Interviewer: The target is a YlxR family protein from Actinomycetota, and the binder is an antibody Fv, numbered sequentially along each chain.
Target sequence: MTPRRTCIGCRRVRPQDELVRVARTAQGELVLSRRQPGRGAWLCPGSPVCLAAAERRGGFARALRASVSAEAVATLRERLGA
Starting design: VH: QVQLVQSGAEVKKPGASVKVSCKASGYTSTSYRMVWVRQAPGQGLEWMGDLNYPSGRAFYSENFKGRVTMTRDTSTSTVYMELSSLRSEDTAVYYCARIPFMTLYFAHWGQGTLVTVSS VL: DIQMTQSPSSLSASVGDRVTITCQASQDVDDNLSWYQQKPGKAPKLLIYYADRLADGVPSRFSGSGSGQDYTLTISSLQPEDFATYYCLQSNSKPSTFGQGTKLEIK

Modelled complex:
């Protein structure tokens, strides 16, 4: 039974196997990771709309319960291909 | 249905430059990264760097940083890799590959471009 | 840089054999590990992504497993068309790095 997670962009709940997980490293970097320890921020796969909504709403900082720099988000965007 | 078509084989002299093109076609998002990978004869695969297609920004392997430049032309859906100051050890097949949006794997590959550097 | 070490470097096997190829990373790559098949004169082809997910159009005899630093590609019943070189790739950290390859020869 796969845990269910909320997309931080559109706020729909889905099985976590159907979502992309972003984690925050100890160095404050945002990475695509299913297993990086700590809290995850979950997004609909392949959705630029969900990514943009998450950024606009401060969804990463809220989901990760940590400060998230503008640089970390910009680096994530480059890593995702946006 | 994504296709990546690369420019044809090149023969170059040491010290010259080569610019290989990779044209994307098919019904695909413009949000992706393009990676370049080379393979010397009888050798393994070597990552050269990748380019974020929307932004045009690239990250290069330190092994090539001073000699490789990656660019793109959004009007033709084409990505370029230019390698300068060619040496005989740069003789290799050069591949482009597409990394789909929000992924980390090389899903679609071009056919390869043989670059031969000889005096 | 993360170093990827494949084992074995080459092997010979018979049609119908179960074949296992391993890939060891110098640090945890968090399942950001993919496997590629390359036949002579051809571009590499994606087989497995995220350690254990089968790419579209790849026969189900191919499977991936592992986590952390240790990953495995398995071919459950070797077929003649599986003669190729196999590469793992970590894409957890830049630079992305390939294993050195495993050449699979049919006995």
């Amino acid at each position: 039974m796969t845990p269910r997670r909320t997309c931080i962009g559109c706020r729909r709940v889905r099985p976590q196997d159907e979502l992309v997980r972003v984690a925050r490293t100890a160095q404050g970097e945002l990475v695509l990771s299913r297993r990086q320890p700590g809290r995850g921020a979950w997004l609909c796969p392949g959705s630029p709309v969900c990514l943009a909504a998450a950024e606009r709403r401060g969804g990463f900082a809220r989901a990760l319960r940590a400060s998230v720099s503008a640089e970390a988000v910009a680096t994530l965007r480059e890593r995702l291909g946006a | 249905q994504v296709q990546l078509v690369q420019s044809g084989a090149e023969v170059k002299k040491p010290g010259a430059s080569v610019k290989v093109s990779c044209k994307a076609s098919g019904y695909t998002s413009t949000s992706y990264r393009m990676v370049w990978v080379r393979q010397a004869p009888g050798q393994g695969l070597e990552w050269m760097g990748d380019l974020n297609y929307p932004s045009g920004r690239a990250f290069y392997s330190e092994n090539f940083k001073g000699r490789v430049t990656m660019t793109r032309d959004t009007s033709t859906s084409t990505v370029y890799m230019e390698l300068s100051s060619l040496r005989s050890e740069d003789t290799a097949v050069y591949y482009c590959a597409r990394i789909p949006f929000m992924t980390l794997y090389f899903a679609h590959w071009g056919q390869g471009t043989l670059v031969t550097v000889s005096s | 840089d993360i170093q990827m070490t494949q084992s074995p470097s080459s092997l010979s096997a018979s049609v119908g054999d179960r074949v296992t190829i391993t890939c060891q990373a110098s640090q945890d790559v968090d399942d950001n590990l993919s496997w590629y098949q390359q036949k002579p004169g051809k571009a590499p082809k994606l087989l497995i992504y995220y350690a254990d997910r089968l790419a579209d159009g790849v026969p189900s005899r191919f499977s991936g497993s592992g986590s952390g630093q240790d990953y495995t590609l398995t071919i459950s019943s070797l077929q003649p068309e599986d003669f190729a070189t196999y590469y793992c790739l970590q894409s957890n950290s830049k630079p992305s790095t390939f294993g050195q390859g495993t050449k699979l020869e049919i006995k």
Every structure and every verdict on binding here is computed from a modelled interface, not measured. The first trial joins two VH substitutions, S31T in CDR-H1 and M102W in CDR-H3. What happens?

Designer: The modelled interaction gets much weaker, so the starting design remains the working design. Met102 packs on the target's Leu43, Pro45 and Leu80, and its backbone pairs with that of Leu80. Trp102 touches more of the greasy pocket, adding Val20, Val22, Leu32, Gly46 and Leu51 and a hydrogen bond to the backbone of Cys44, but the pairing with Leu80 is gone. Thr31 now packs on Pro48. Perhaps the indole is too large to fit without giving up that pairing, though the trial doesn't separate the two substitutions.

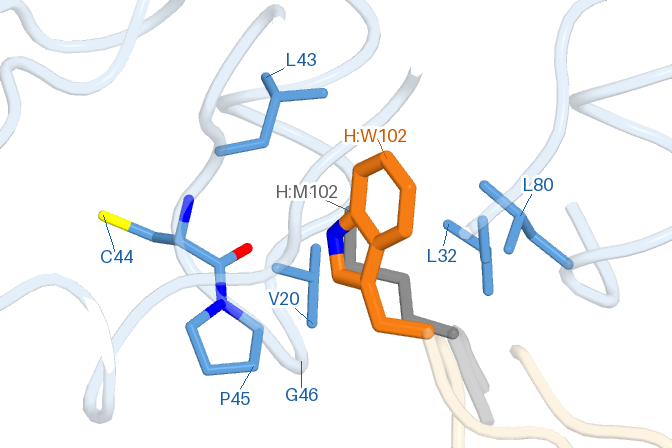
VH M102W, with the old side chain in gray, the new one in orange, and the target's Val20, Leu32, Leu43, Cys44, Pro45, Gly46 and Leu80 in blue. Dashes in these pictures mark polar contacts in a single prediction; the discussion ignores those that don't recur across predictions.

Interviewer: Next is a single substitution in CDR-L2, VL R53K. One basic residue replaces another. Does it matter?

Designer: It is predicted to be helpful, and R53K is carried forward. Arg53 sits close to the target's Arg34, positive beside positive, while Lys53 makes no steady contact. Relief from that repulsion is a likely reason. The gain comes even though VL Asp28 and Asp30 lose their salt bridges with the target's Arg35.

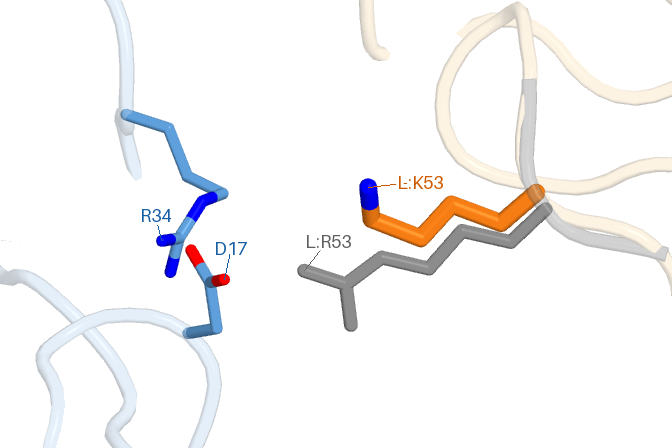
VL R53K, with the target's Asp17 and Arg34.

Interviewer: V29A then trims a side chain in CDR-L1 of VL. What does the smaller residue do?

Designer: It is predicted to be harmless, with no real change, and the working design keeps Val29. Neither valine nor alanine has a steady contact with the target, which fits the flat result.

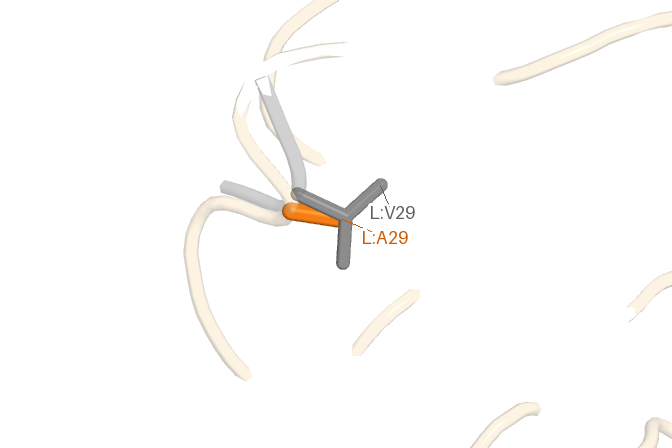
VL V29A, where no target residue lies close enough to be drawn.

Interviewer: Two substitutions come together now: F106L in CDR-H3 of VH and K94L in CDR-L3 of VL. Where does that leave the interface?

Designer: The modelled interaction gets stronger, and both substitutions join the working design. Residue 106 touches nothing on the target before or after. Lys94 has no steady contact either, but Leu94 packs on the target's Arg79, and the backbone of VL Ser91 now hydrogen-bonds to that same arginine. Removing a positive charge near Arg79 may help, although VH Arg33 also ends up close to it. The pair is only tested together.

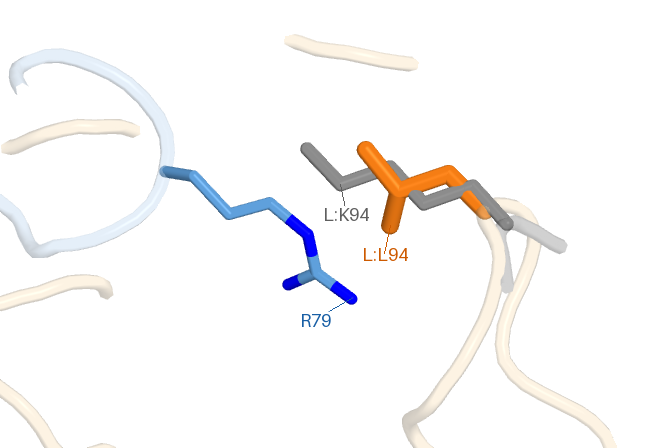
VL K94L, with the target's Arg79.

Interviewer: N52H in CDR-H2 and L104I in CDR-H3 are both in VH. How do they fare?

Designer: Badly: the predicted binding is much weaker, and neither is kept. Asn52 hydrogen-bonds through its side chain to the backbone of the target's Glu78 and Ala82, and packs on Glu78 and Gly81. His52 keeps the packing and the bond to Ala82 but loses the one to Glu78. Nearby, Pro54 no longer packs on Gly81, and Ser55 drops its hydrogen bond to Glu78. Ile104 only grazes Leu32, where Leu104 packs. A plausible reading is that the ring suits this polar spot less well than the compact amide, but L104I may share the blame.

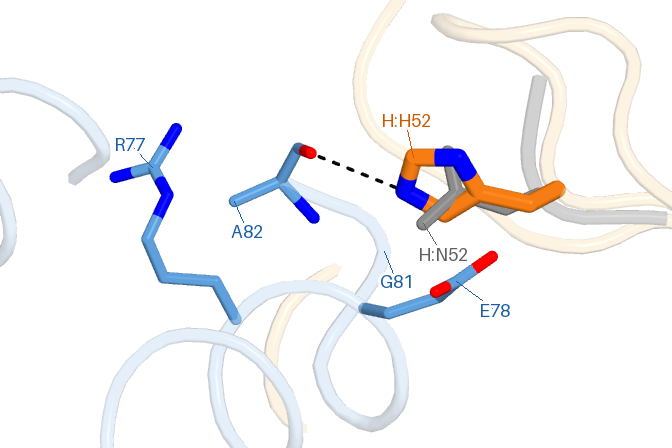
VH N52H, with the target's Arg77, Glu78, Gly81 and Ala82.

Interviewer: Still in VH, R57K in CDR-H2 is paired with F101L in CDR-H3. One keeps its charge, the other its greasiness. Is that enough?

Designer: Yes, the pair is predicted to be harmless, leaving the modelled interaction about where it was, so the working design doesn't change. Arg57 packs on the target's Glu78 and forms a salt bridge with it; Lys57 scarcely reaches it. Phe101 packs across Gly46, Ser47, Pro48, Leu51, Leu80, Gly81 and Ala82, and Leu101 holds all of these except Leu51, which VH Met102 picks up. The retained hydrophobic packing probably explains much of the tolerance.

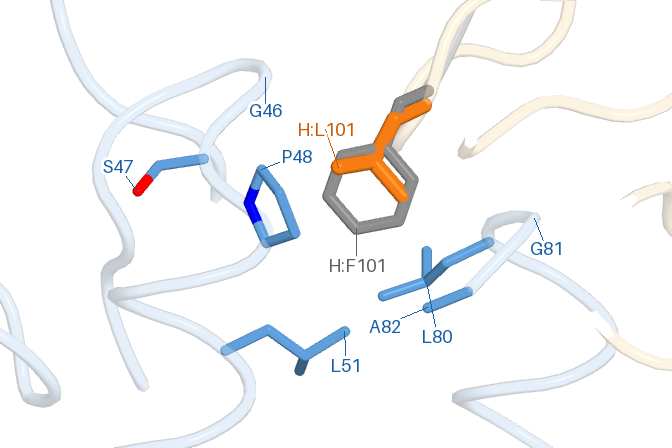
VH F101L, with the target's Gly46, Ser47, Pro48, Leu51, Leu80, Gly81 and Ala82.

Interviewer: VH position 52 comes up again, this time alone, with N52Y. What does tyrosine do there?

Designer: It is predicted to be very harmful, and Asn52 stays. The model finds no reliable placement for the tyrosine variant, so there are no new contacts to compare with asparagine's bonds to the backbone of Glu78 and Ala82. Tyrosine's bulk is the likeliest problem, and here no second substitution clouds the verdict.

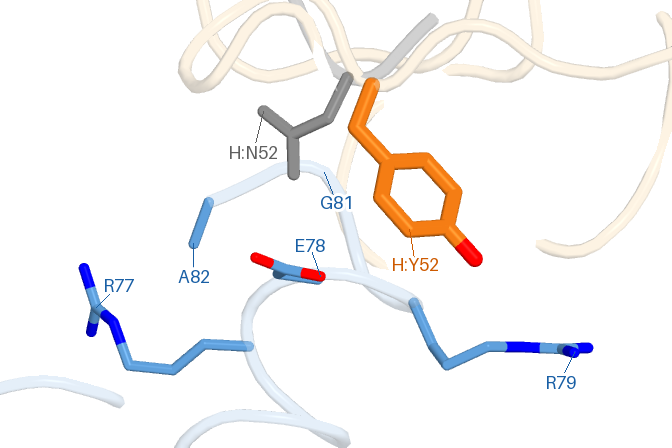
VH N52Y, with the target's Arg77, Glu78, Arg79, Gly81 and Ala82.

Interviewer: The next trial combines P54A in CDR-H2 of VH with S91D in CDR-L3 of VL. What is the result?

Designer: The modelled interaction gets stronger, and both are carried forward. Ala54 packs on the target's Ala82 but gives up Pro54's contact with Gly81. Asp91 keeps the backbone hydrogen bond to Arg79 and adds a salt bridge. Opposite charges meeting is the natural explanation, though P54A isn't tested apart from it. Around the target's Arg34, the backbones of VL Asp30 and Asp31 and the side chain of Asn32 also gain hydrogen bonds.

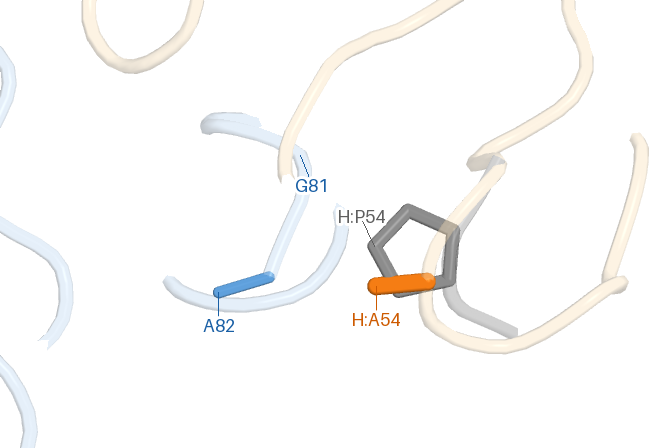
VH P54A, with the target's Gly81 and Ala82.

Interviewer: In CDR-H1 of VH, Y32S swaps a large aromatic residue for a small polar one. Does the interface notice?

Designer: Hardly. It is predicted to be harmless, and the working design keeps Tyr32. The contact here is a hydrogen bond between the residue's backbone and that of the target's Gly81, and serine keeps it. The side chain itself seems to contribute little.

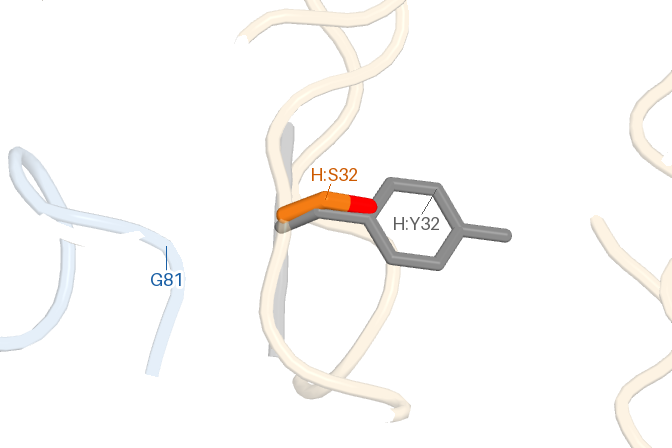
VH Y32S, with the target's Gly81.

Interviewer: S31G in CDR-H1 of VH goes together with N92L in CDR-L3 of VL. What follows?

Designer: The modelled interaction gets much weaker, and both are dropped. Ser31 only brushes Pro48, Gly81 and Ala82, and Gly31 just Gly81. Leu92 keeps the backbone hydrogen bond to Arg79 that Asn92 makes. Elsewhere, the backbones of VL Asp30 and Asp31 lose their bonds to Arg34, and VH Phe101 loses Leu51. These shifts don't fully account for so large a drop, and the trial can't say which substitution causes it.

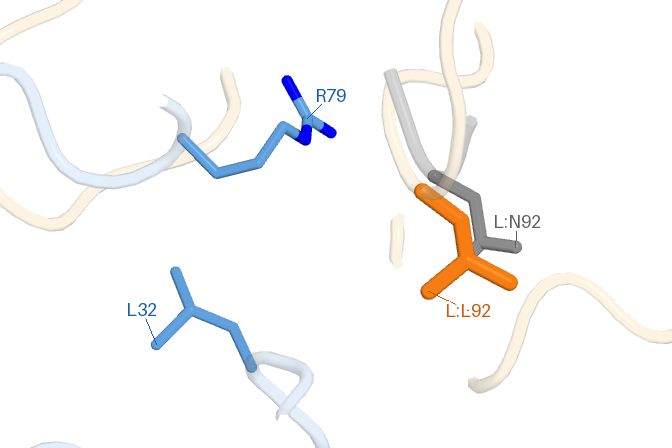
VL N92L, with the target's Leu32 and Arg79.

Interviewer: Two VH substitutions come next, R33Y in CDR-H1 and N52M in CDR-H2. How does the pair do?

Designer: It is predicted to be very harmful, and the working design stands. The variant has no dependable pose. Arg33 packs on the target's Arg79 and Gly81 despite the like charge, while Asn52 hydrogen-bonds to Glu78 and to the backbone of Glu78 and Ala82. Methionine can't replace asparagine's polar bonds, which may explain part of the loss; the share due to R33Y is unknown.

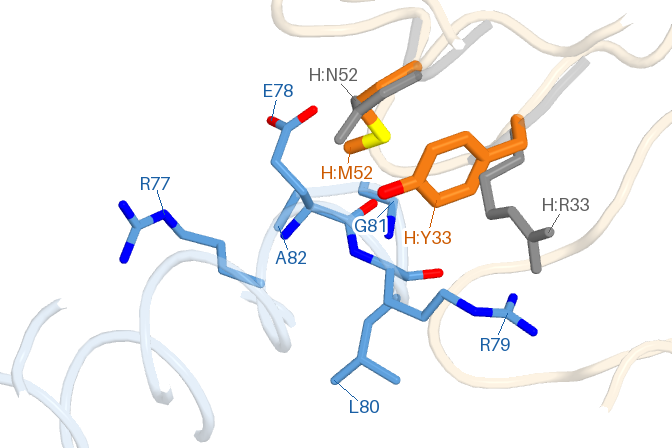
VH R33Y and N52M, laid onto the earlier design's pose, with the target's Arg77, Glu78, Arg79, Leu80, Gly81 and Ala82.

Interviewer: T103L puts a greasy residue in CDR-H3 of VH, next to Met102. Does that pay?

Designer: No, the modelled interaction gets weaker, and Thr103 is retained. Threonine just grazes the target's Leu32; leucine just grazes Val20 and Pro45. Meanwhile VL Asp30, Asp31 and Asn32 all lose their hydrogen bonds to Arg34, and VL Lys53 comes close to that arginine, like charge to like. The extra bulk may disturb the fit without earning real packing in return.

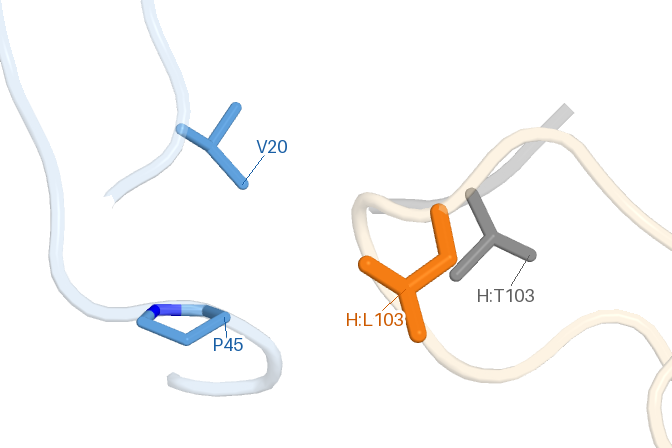
VH T103L, with the target's Val20 and Pro45.

Interviewer: Now S55D in CDR-H2 of VH accompanies Y50I in CDR-L2 of VL. What do the predictions say?

Designer: Much weaker binding, so neither is kept. Ser55 hydrogen-bonds to the target's Glu78, whereas Asp55 sets a negative charge beside it. Asn52 also loses its packing and side-chain bond with Glu78 and its bond to the backbone of Ala82. Ile50 still packs on Arg34 and even gains a backbone hydrogen bond to it. Repulsion at Glu78 looks the likelier cause, but the two aren't tested separately.

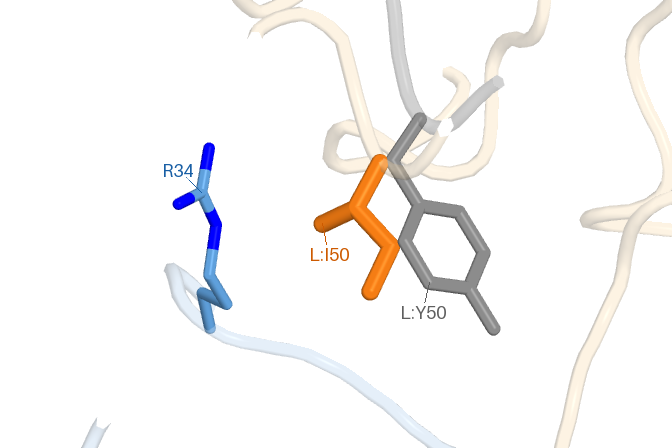
VL Y50I, with the target's Arg34.

Interviewer: VH positions 57 and 101 return as a pair, with R57Y and F101H. Does this version hold up?

Designer: It doesn't: the pair is predicted to be very harmful, and the working design is unchanged. No trustworthy pose emerges. Arg57's salt bridge with Glu78 and Phe101's broad packing are what is at stake. Since lysine and leucine are tolerated together at these positions, histidine's polarity in a greasy site is a reasonable suspect, though R57Y could contribute.

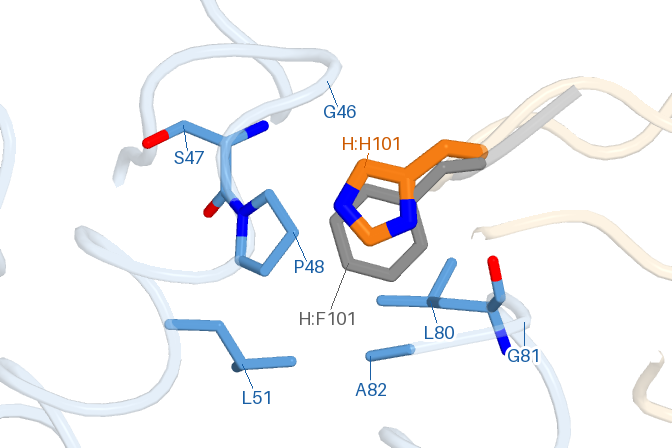
VH F101H, with the target's Gly46, Ser47, Pro48, Leu51, Leu80, Gly81 and Ala82.

Interviewer: Within CDR-H2 of VH, N52D is joined by A54I. Aspartate is about the size of asparagine, so what changes?

Designer: The modelled interaction gets much weaker, and both are rejected. Again the model settles on no clear pose. Asp52 would bring a negative charge to the place where Asn52 bonds with the target's Glu78, so repulsion is a fair inference. Ile54 is also bulkier than Ala54, which packs on Ala82, and its effect isn't isolated.

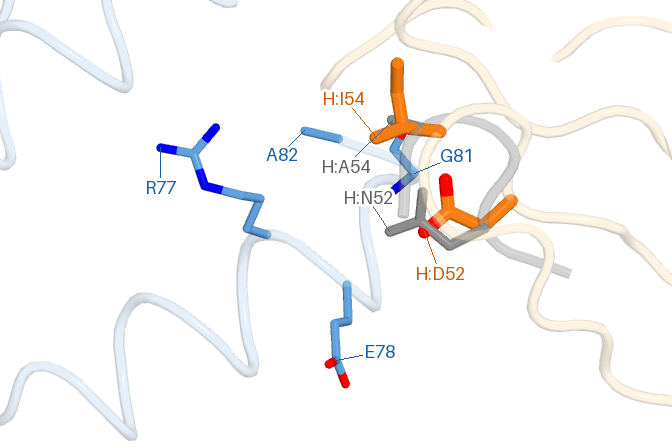
VH N52D and A54I, with the target's Arg77, Glu78, Gly81 and Ala82.

Interviewer: F101Y in CDR-H3 of VH is tried with D31W in CDR-L1 of VL. What is the verdict?

Designer: Predicted to be harmful, so the working design keeps Phe101 and Asp31. Tyr101 gains Pro45 but loses Gly46, Leu51 and Gly81. Trp31 still packs on the target's Arg35, without Asp31's salt bridge to it or backbone hydrogen bond to Arg34. VL Asp30 and Asn32 lose their bonds to Arg34 too. New contacts from VH Ser31 to Pro48 and from Arg33 to the backbone of Arg79 don't make up for this. Losing a negative charge among arginines probably hurts, but the pair shares the result.

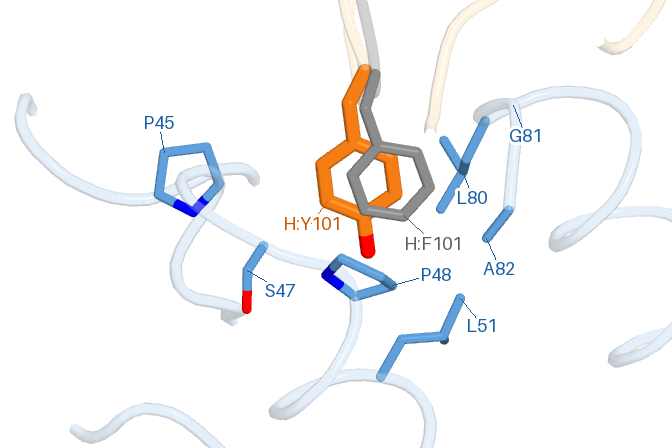
VH F101Y, with the target's Pro45, Ser47, Pro48, Leu51, Leu80, Gly81 and Ala82.

Interviewer: Which design stands at the end?

Designer: The one carrying P54A and F106L in VH, and R53K, S91D and K94L in VL. Its modelled interaction is much stronger than the starting design's.
Final design: VH: QVQLVQSGAEVKKPGASVKVSCKASGYTSTSYRMVWVRQAPGQGLEWMGDLNYASGRAFYSENFKGRVTMTRDTSTSTVYMELSSLRSEDTAVYYCARIPFMTLYLAHWGQGTLVTVSS VL: DIQMTQSPSSLSASVGDRVTITCQASQDVDDNLSWYQQKPGKAPKLLIYYADKLADGVPSRFSGSGSGQDYTLTISSLQPEDFATYYCLQDNSLPSTFGQGTKLEIK

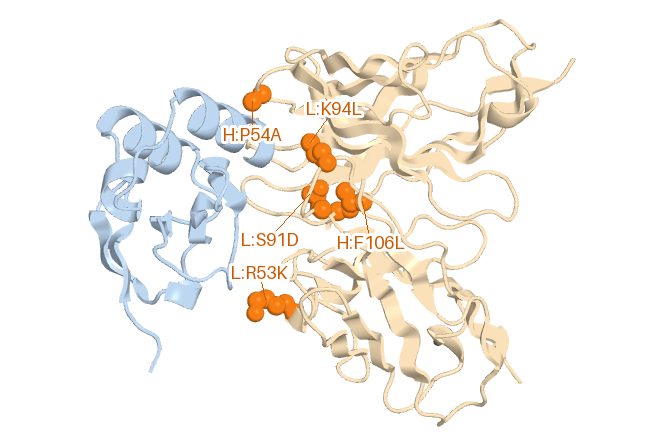
The whole final complex, with the target in pale blue, the binder in pale orange, and the side chains that differ from the start as orange spheres.

Interviewer: So what does this target want from a binder?

Designer: The predictions favor three things. First, a hydrophobic CDR-H3 for the pocket around Leu43, Pro45, Pro48 and Leu80. Phenylalanine or leucine serves at VH 101, while histidine and tyrosine appear only in losing pairs. Methionine is preferred at 102, where tryptophan's extra contacts don't rescue its pair, and threonine beats leucine at 103.

Second, a compact, neutral, polar CDR-H2 facing Glu78. Asn52 is the clearest case: histidine, tyrosine, methionine and aspartate all come with much weaker predicted binding, though only tyrosine is tested alone. Ser55 suits the same patch, and an acid there is best avoided.

Third, acidic or neutral VL loops facing Arg34, Arg35 and Arg79. Asp31 and Asp91 offer salt bridges, Leu94 packs on Arg79, and Lys53 does better than an arginine crowding Arg34. The credit for Asp91 and Leu94 is shared with their partner substitutions.

Some positions are forgiving: the side chains at VH 32 and VL 29 matter little in the model. What to avoid is negative charge beside Glu78, added positive charge beside the arginines, and bulk where the fit is already close.